Designing an antibody Fv against a bacterial NIPSNAP domain protein

The starting design is an antibody Fv that sits across a helical face of a bacterial NIPSNAP domain-containing protein and reaches the adjoining loop and strands. Every structure and binding outcome here is computed, and none is measured.

Target: MYVSRLLFHTIPGKTGEVEKELKKLRDMVMTAGGNHARVLHTHFASLGAADAVFEQEAPDLQTLEQQIHQLTNSQEFQSWSYRMSSLLTQSPKREVYIINE

Starting design: VH: EVQLQESGPSLVKPSQTLSLTCSVTGDSFKMNLDSWIRKFPGNKLEYMGYISFFGDTYYHPSLKSRISITRDTSKNQYYLQLNSVTTEDTATYYCARYFLEYWGQGTSVTVSS VL: DIVLTQSPATLSVTPGDSVSLSCRASQSVGNNLHWYQQKSHESPRLLIKYTSQLFSGIPSRFSGSGSGTDFTLSINSVETEDFGMYFCQQSSSYPRTFGGGTKLEIK

Folding the sequences together gives this model.
């Protein structure tokens, strides 16, 4: 089981708008077959940490790749990415973790 | 206005690596879907691959073993590396941004001894 | 791979004619079908995205229609600047693919 995190650094004062858009991303990810998608607000963290985080789970990396591909090809995602570009200070980054239990 | 310009060698020898740069101006956002496309002699277009808004890469299956697409958001540039070229890689190479909404002018690359 | 078949391969017309260019997909692509124009010695440019959405700056004489496997690019009253190559491209499945093109030429 893998967890994918998208890390977002927001323009000051825009974190609420970003989180609203991340809830729309959650709906798109669920349509693409994603599971356990969550929008996280960073409450307390080290200097330089992301202001918001989007999480999703996948059973294997191949499934995650297929979900990302389907999402990236959607018209809704393209419109969403244009809106997000005006709210962030830097490109989002993806980190993928293996659940080691 | 968003403008893209390809740069790199026009002649590459077989078995060498083709390296191209796409430079983007007029676009203050550095969060893009950035693509490489090539046009073969005879007007056939091939979508080589892209690097997504989140930095995920996708490559044409026939190229996957020898292609790399990377970017430097601080320079608003992204790159194509194609290893082990043959004469069949002779083509005009285009960079494109925003799901092929903006295209560079193209750069002609010949693979020849 | 999804094969896009464009027809006709060449279309000869007089300026002022209205024309339709066909693109057929080997399997359904939903609405994920896009149209590009490429004139001699120029790069491609986007005309229509997602079947029917006219891209910014493209003249209203261009329109797109279709769904699933059958798609049409229409040019109402062809102008001399419209002669060149037209390509369809699908983004529904990986790898993304282009059609073979239709050449629009003066009669």
């Amino acid at each position: 089981m893998y967890v994918s995190r998208l890390l977002f650094h927001t323009i000051p004062g825009k974190t609420g708008e970003v989180e609203k858009e991340l809830k729309k991303l959650r709906d798109m990810v669920m349509t693409a077959g994603g599971n356990h998608a969550r929008v996280l607000h960073t409450h307390f963290a080290s200097l330089g940490a992301a202001d918001a985080v989007f999480e999703q789970e996948a059973p294997d990396l191949q499934t995650l790749e297929q979900q990302i591909h389907q999402l990236t090809n959607s018209q809704e995602f393209q419109s969403w990415s244009y809106r997000m570009s005006s709210l962030l200070t830097q490109s989002p980054k993806r980190e993928v973790y293996i659940i080691n239990e | 206005e968003v403008q893209l310009q390809e740069s790199g060698p026009s002649l590459v020898k077989p078995s060498q690596t083709l390296s191209l740069t796409c430079s983007v101006t007029g676009d203050s956002f550095k969060m893009n879907l950035d693509s490489w496309i090539r046009k073969f002699p005879g007007n056939k277009l091939e979508y080589m691959g892209y690097i997504s808004f989140f930095g995920d890469t996708y490559y044409h299956p026939s190229l996957k073993s020898r292609i790399s697409i990377t970017r430097d958001t601080s320079k608003n540039q992204y790159y194509l590396q194609l290893n082990s070229v043959t004469t069949e890689d002779t083509a005009t190479y285009y960079c494109a941004r925003y799901f092929l909404e903006y295209w560079g002018q193209g750069t002609s690359v010949t693979v020849s001894s | 791979d999804i094969v896009l078949t464009q027809s006709p391969a060449t279309l000869s017309v007089t300026p002022g004619d209205s024309v339709s260019l066909s693109c057929r997909a080997s399997q359904s692509v939903g609405n994920n079908l896009h149209w590009y124009q490429q004139k001699s010695h120029e790069s491609p440019r986007l005309l229509i995205k997602y079947t029917s959405q006219l891209f910014s700056g493209i003249p209203s004489r261009f329109s797109g229609s279709g769904s699933g496997t059958d798609f049409t690019l229409s040019i109402n009253s062809v102008e001399t600047e419209d002669f060149g190559m037209y390509f369809c491209q699908q983004s529904s499945s990986y790898p993304r693919t282009f059609g073979g093109g239709t050449k629009l030429e003066i009669k």

The prefixes H: and L: mark the binder's heavy and light chains, and unprefixed residues belong to the target. Numbering runs sequentially along each chain, without an antibody numbering scheme.

In CDR-H2, H:Phe54 rests in a hydrophobic patch formed by Leu6, Phe8, Phe77, Trp80 and Pro92, with H:Phe53 alongside and H:Asp56 forming a salt bridge to Arg94. CDR-H1 follows the stretch from Ser85 to Pro92, while CDR-H3 and the light chain meet His69, Asn73, Gln75, Gln78 and Tyr82. Each step alters the parent sequence, meaning the best design so far.

1. Does predicted binding go up, go down or stay flat after H:D56Y/L:Y50I? It goes down. H:Tyr56 lies against Leu64, Glu65, Ile68 and Arg94 but cannot make the aspartate's salt bridge, and H:Phe54 loses Phe8 and Trp80. L:Ile50 keeps the contact with Gln75 but lacks the hydrogen bond to Gln78. The bulky new ring may unsettle CDR-H2, though neither change is tested alone. Both are dropped.

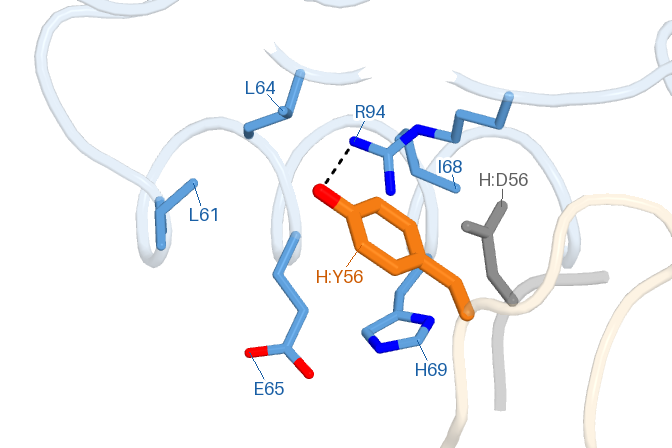
H:D56Y is shown near Leu64, Glu65, Ile68 and Arg94, with the old side chain gray, the new one orange and target residues blue. Each close-up shows one of several predicted models, with close polar atoms joined by dashes; the text counts only contacts that most of the models share.

2. Would you expect H:L33I/H:F99W to make a better or a worse binder? Neither, as the prediction stays comparable. H:Ile33 only grazes Thr72, as the leucine does. H:Trp99 trades the phenylalanine's Asn73 contact for Phe77 and Tyr82, keeps Gln78 and donates a hydrogen bond to the Thr72 backbone. The added contacts bring no clear benefit, and the parent sequence stays.

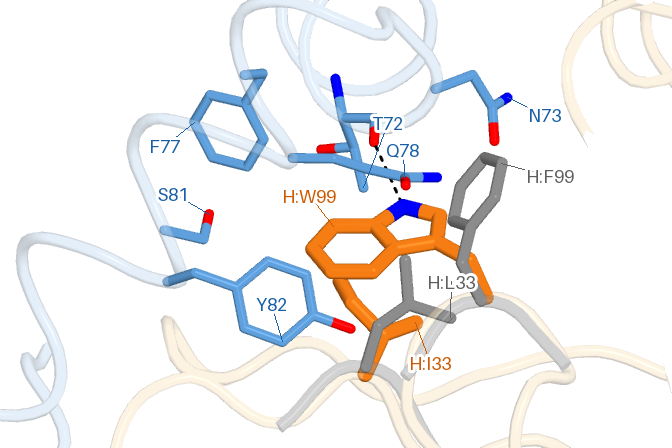
H:F99W and H:L33I are shown with Thr72, Asn73, Phe77, Gln78 and Tyr82.

3. Would L:Y50N/L:Y94F bind any differently from the parent sequence? No, it is predicted to bind much the same. The short L:Asn50 gives up the tyrosine's contacts with Gln75 and Gln78, while L:Phe94 still leans on His69 without a hydroxyl. Neither tyrosine appears essential, although a new backbone hydrogen bond between H:Phe54 and Arg94 may compensate. Neither change is kept.

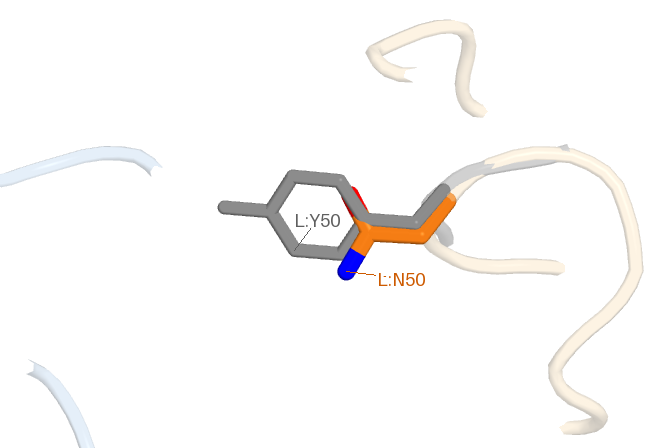
L:Y50N is shown with the old binder laid onto the new pose and no target residue near enough to draw.

4. Would H:Y50T/H:D56V hurt the binder's grip? No, predicted binding holds steady. H:Thr50 no longer reaches Thr72, and H:Val56 exchanges the Arg94 salt bridge for contact with Glu65 and Ile68. H:Phe54 again loses Phe8 and Trp80, so these losses and the missing salt bridge do not by themselves explain step 1. The parent sequence stands.

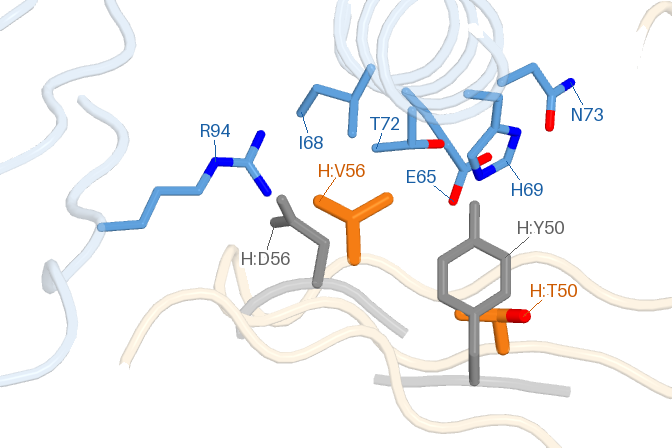
H:D56V and H:Y50T are shown with Glu65, Ile68, Thr72 and Arg94.

5. Does L:Y50L/L:R96S retain, exceed or fall short of the parent sequence's predicted binding? It falls far short. L:Leu50 only brushes Gln75 and loses the Gln78 hydrogen bond, L:Gln53 lets go of Gln75, and L:Ser96 loses the arginine's hydrogen bond to Asn73. Since step 3 tolerates losing L:Tyr50, the likelier cause is a serine too short to reach Asn73. The pair is discarded.

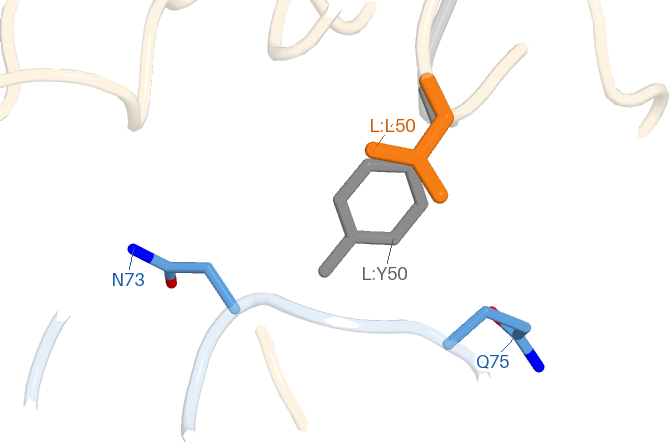
L:Y50L is shown near Asn73 and Gln75, with the old binder laid onto the new pose.

6. Is modelled binding up, down or flat after H:F29L/H:F53R? It is sharply down. In the parent sequence, H:Phe29 touches Ser85 and Ser86, and H:Phe53 meets Trp80, Ser81 and Pro92. The variant cannot be placed reliably on the target, so its contacts are unknown. A charged arginine beside the hydrophobic patch is a plausible but unproven cause. Neither change survives.

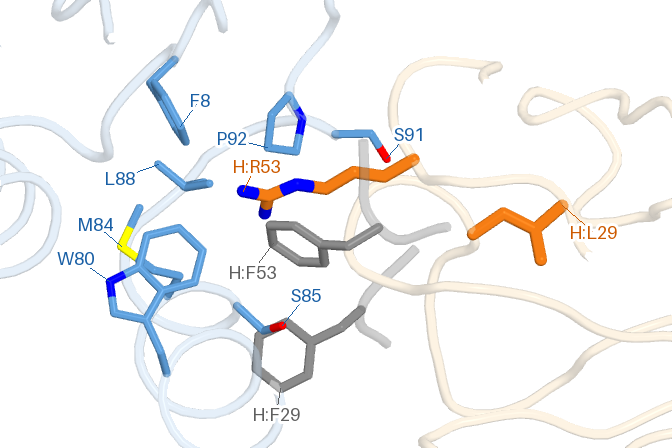
H:F53R and H:F29L are shown near Trp80, Ser85 and Pro92, with the variant laid onto the earlier design's pose.

7. Does H:F29M/L:Y50G turn this into a better or a worse binder? Neither, since computed binding is comparable. The flexible H:Met29 keeps Ser85 and touches Tyr82 in place of Ser86. L:Gly50 makes no lasting contact, and the L:Gln53 bond to Gln75 disappears, which suggests that this light-chain edge contributes little. The parent sequence is unchanged.

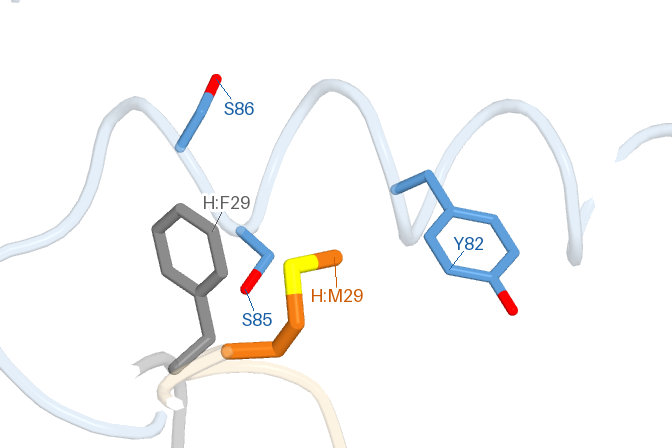
H:F29M is shown with Tyr82, Ser85 and Ser86.

8. Would L:S91T/L:Y94R make any difference to binding? Essentially none is predicted. L:Thr91 bonds to Asn73 through its backbone just as the serine does, an interaction that needs no particular side chain. L:Arg94 keeps the tyrosine's contact with His69 and adds a hydrogen bond there, without evident gain. The pair is set aside.

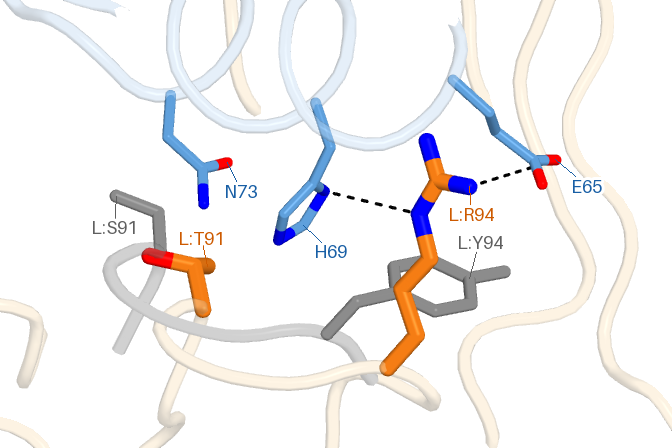
L:Y94R and L:S91T are shown with Glu65, His69 and Asn73.

9. Would H:Y58R/L:Y94R weaken the hold on the target? No, binding is expected to stay level. Both tyrosines touch His69, whereas both arginines leave it and form salt bridges with Glu65. Pairing charges costs them some of their favorable contact with water, which may explain the even trade. The parent sequence remains.

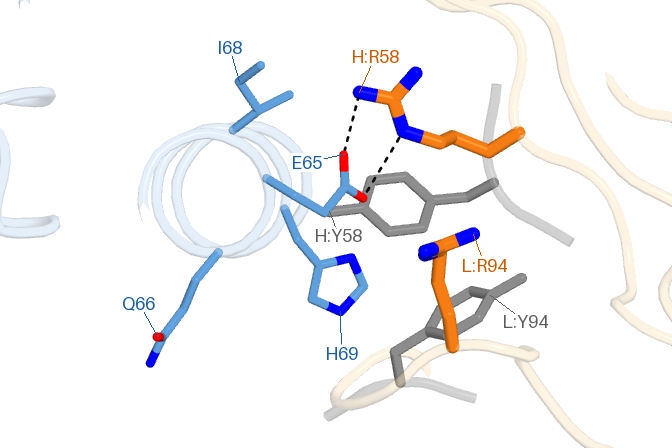
H:Y58R and L:Y94R are shown with Glu65, Gln66, Ile68 and His69.

10. Does L:Y94Q match, exceed or fall short of the parent sequence? It matches it in predicted binding. Glutamine rests against His69 as tyrosine does, so this single change indicates that the contact needs no aromatic ring. It is not adopted at this step.

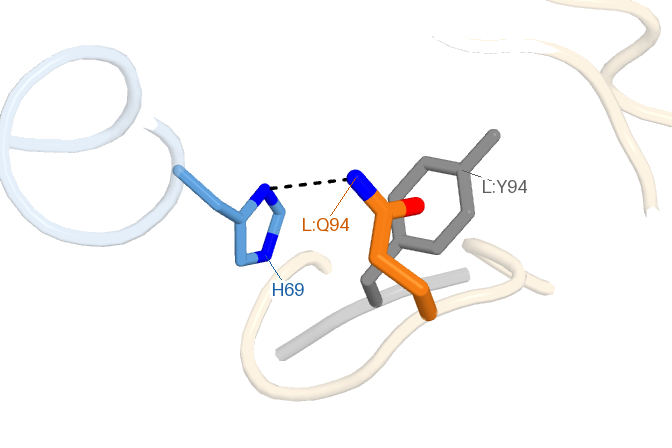
L:Y94Q is shown beside His69.

11. Does H:L33F/L:Y94S send computed binding up or down, or leave it flat? It stays flat. The larger H:Phe33 turns a glancing contact with Thr72 into a fuller one and reaches Phe77, while L:Ser94 hydrogen-bonds to His69. However, H:Phe53 loses Ser81 and H:Phe54 loses Phe8 and Trp80, so gains and losses may cancel. Neither change is kept.

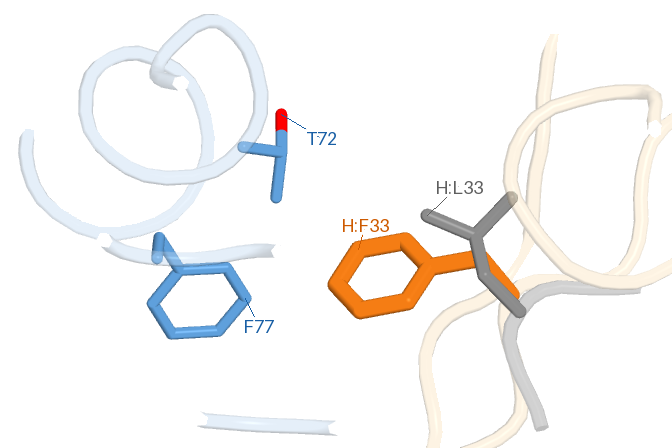
H:L33F is shown with Thr72 and Phe77.

12. Would you judge H:K30I a better or a worse binder? It is predicted to be better. The lysine offers only a backbone hydrogen bond to Ser91. Isoleucine keeps that, adds another to Ser85 and settles against Leu88, Thr89, Gln90 and Ser91. Its compact, branched side chain probably helps seat CDR-H1 along this target loop. H:K30I enters the parent sequence.

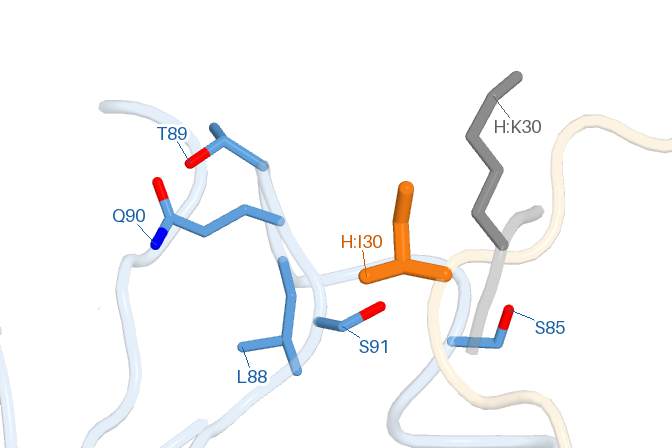
H:K30I is shown with Ser85, Leu88, Thr89, Gln90 and Ser91.

13. Would H:F99Y/L:Y94Q bind any differently from this parent sequence? Yes, it is modelled to bind more strongly. H:Tyr99 keeps the ring's contact with Gln78 and, now carrying a hydroxyl, hydrogen-bonds to the Thr72 backbone. L:Gln94 only skims His69 and Asn73, where the tyrosine in this parent touches both and bonds to Asn73. Given the neutral step 10, H:Tyr99 is the likelier contributor. Both changes are carried forward.

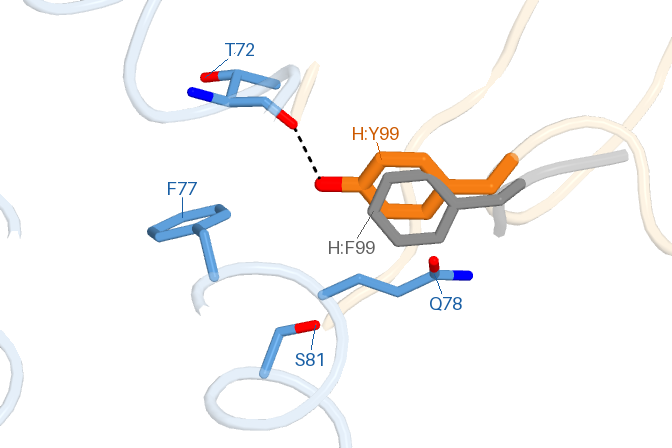
H:F99Y is shown with Thr72, Phe77, Gln78 and Ser81.

14. Would H:F53P/L:R96Y hurt the binder's grip? No, it is predicted to improve it. H:Pro53 keeps the phenylalanine's current contact with Phe77 but gives up Ser81 and Pro92. L:Tyr96 preserves the hydrogen bond to Asn73 and also lies against that residue, while H:Met31 gains Leu88 and a backbone bond to Ser85. Proline may stiffen its loop, and the tyrosine ring may cover Asn73 better, but their effects cannot be separated. Both join the parent sequence.

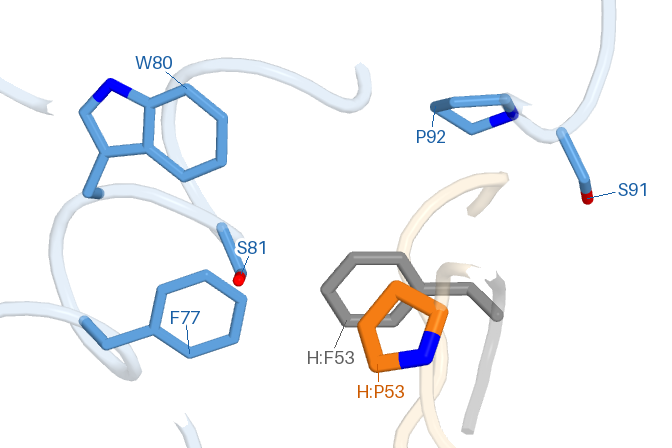
H:F53P is shown with Phe77, Trp80, Ser81 and Pro92.

15. Does L:S92L/L:Y96F retain, exceed or fall short of the parent sequence's computed binding? It retains it. L:Leu92 loses the serine's faint contact with Asn73. L:Phe96 stays against Asn73 without the hydrogen bond, suggesting that a ring can serve here even without its hydroxyl. The parent sequence stays as it is.

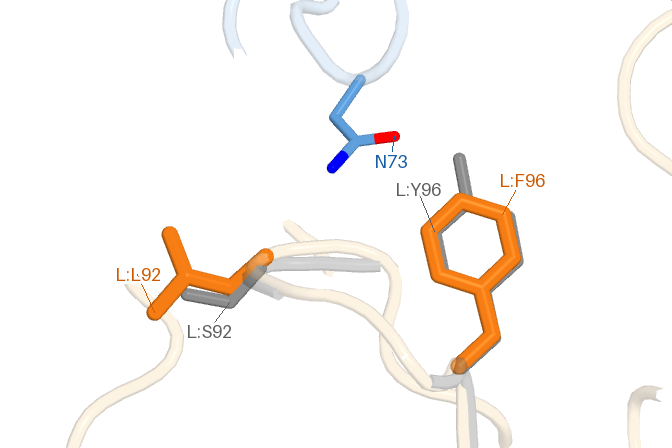
L:Y96F and L:S92L are shown with Asn73.

16. Is predicted binding up, down or flat after H:I30K/H:S52D? It is flat. The restored H:Lys30 now keeps the backbone bonds to Ser85 and Ser91 and most of the isoleucine's loop contacts, and H:Asp52 meets Thr72 more fully than serine does. The loop may no longer depend on isoleucine, or the aspartate may offset a loss. Neither change is adopted.

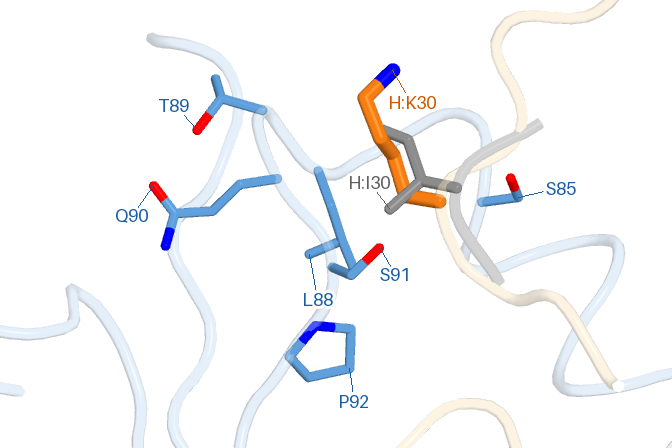
H:I30K is shown with Ser85 and the loop from Leu88 to Pro92.

17. Does H:Y50V/H:D56A give a better or a worse binder? The prediction is a much worse one. H:Val50 loses the tyrosine's hydrogen bond to His69 and its contact with Thr72. H:Ala56 keeps Ile68 but loses Arg94, while H:Met31 slips from Leu88 and H:Phe54 from Phe8. Step 4 tolerates similar losses, so the contacts do not fully explain this result, and the particular replacements or the altered parent may matter. Both changes are dropped.

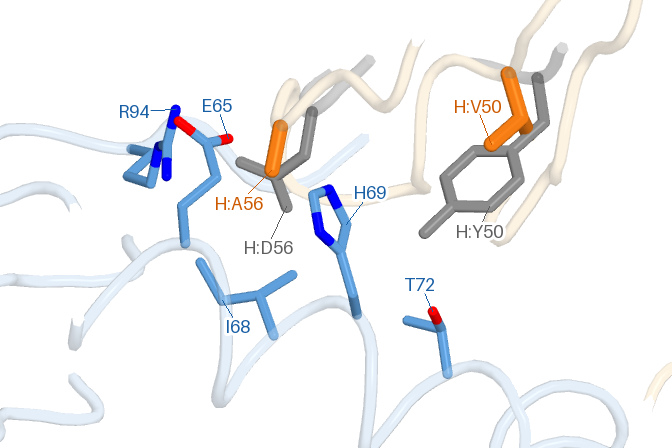
H:D56A and H:Y50V are shown with Ile68, His69, Thr72 and Arg94.

18. Would H:Y99F bind any differently from the parent sequence? Yes, it is predicted to bind more weakly. Removing only the hydroxyl removes the hydrogen bond to the Thr72 backbone. The ring now scarcely meets Gln78, and H:Glu101 loses its bond to that residue. The hydroxyl probably holds CDR-H3 in position, supporting the reading of step 13. H:Tyr99 stays.

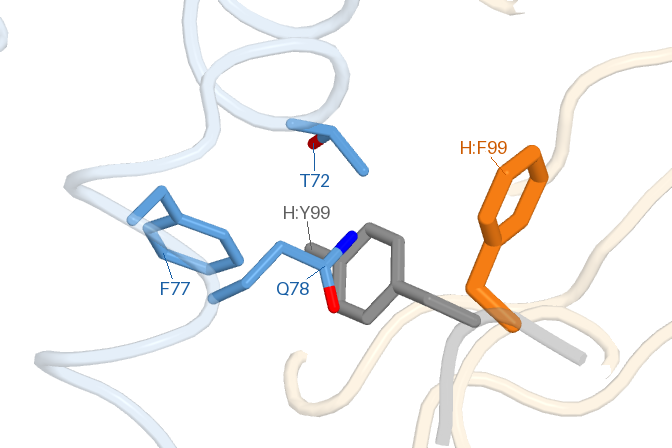
H:Y99F is shown with Thr72, Phe77 and Gln78.

The best design is the one from step 14, carrying H:K30I/H:F53P/H:F99Y/L:Y94Q/L:R96Y. Its interface is modelled with confidence, and its predicted binding is far better than that of the starting design.

Final design: VH: EVQLQESGPSLVKPSQTLSLTCSVTGDSFIMNLDSWIRKFPGNKLEYMGYISPFGDTYYHPSLKSRISITRDTSKNQYYLQLNSVTTEDTATYYCARYYLEYWGQGTSVTVSS VL: DIVLTQSPATLSVTPGDSVSLSCRASQSVGNNLHWYQQKSHESPRLLIKYTSQLFSGIPSRFSGSGSGTDFTLSINSVETEDFGMYFCQQSSSQPYTFGGGTKLEIK

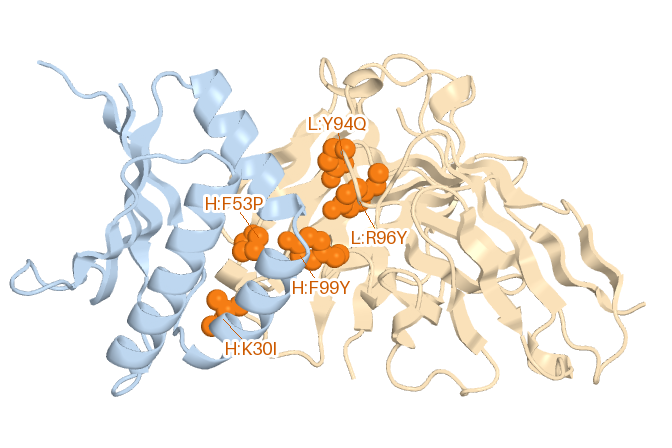
The whole final complex is shown with the target pale blue, the binder pale orange and side chains that differ from the start as orange spheres.

What, then, does this target want from a binder? The predictions most clearly favor tyrosine at H:99, whose hydroxyl reaches the Thr72 backbone. They also favor CDR-H1 lying closely along Ser85 to Pro92, with H:Met31 and a branched, nonpolar H:Ile30, although lysine is tolerated alongside H:Asp52 in the later design. H:Phe54 occupies the hydrophobic patch but is never varied, so its importance is inferred from contacts alone. Proline at H:53 and tyrosine at L:96 are favored as a pair, and phenylalanine also appears able to cover Asn73 from L:96.

The predictions argue against shrinking H:Tyr50 and H:Asp56 together in the final design, where they hold His69, Thr72 and Arg94. On the evidence of paired changes, they also caution against arginine at H:53, a bulky ring at H:56 and a short side chain at L:96. L:94 accepts varied side chains, L:50 can lose its contacts without an evident cost, and extra salt bridges to Glu65 bring no predicted gain.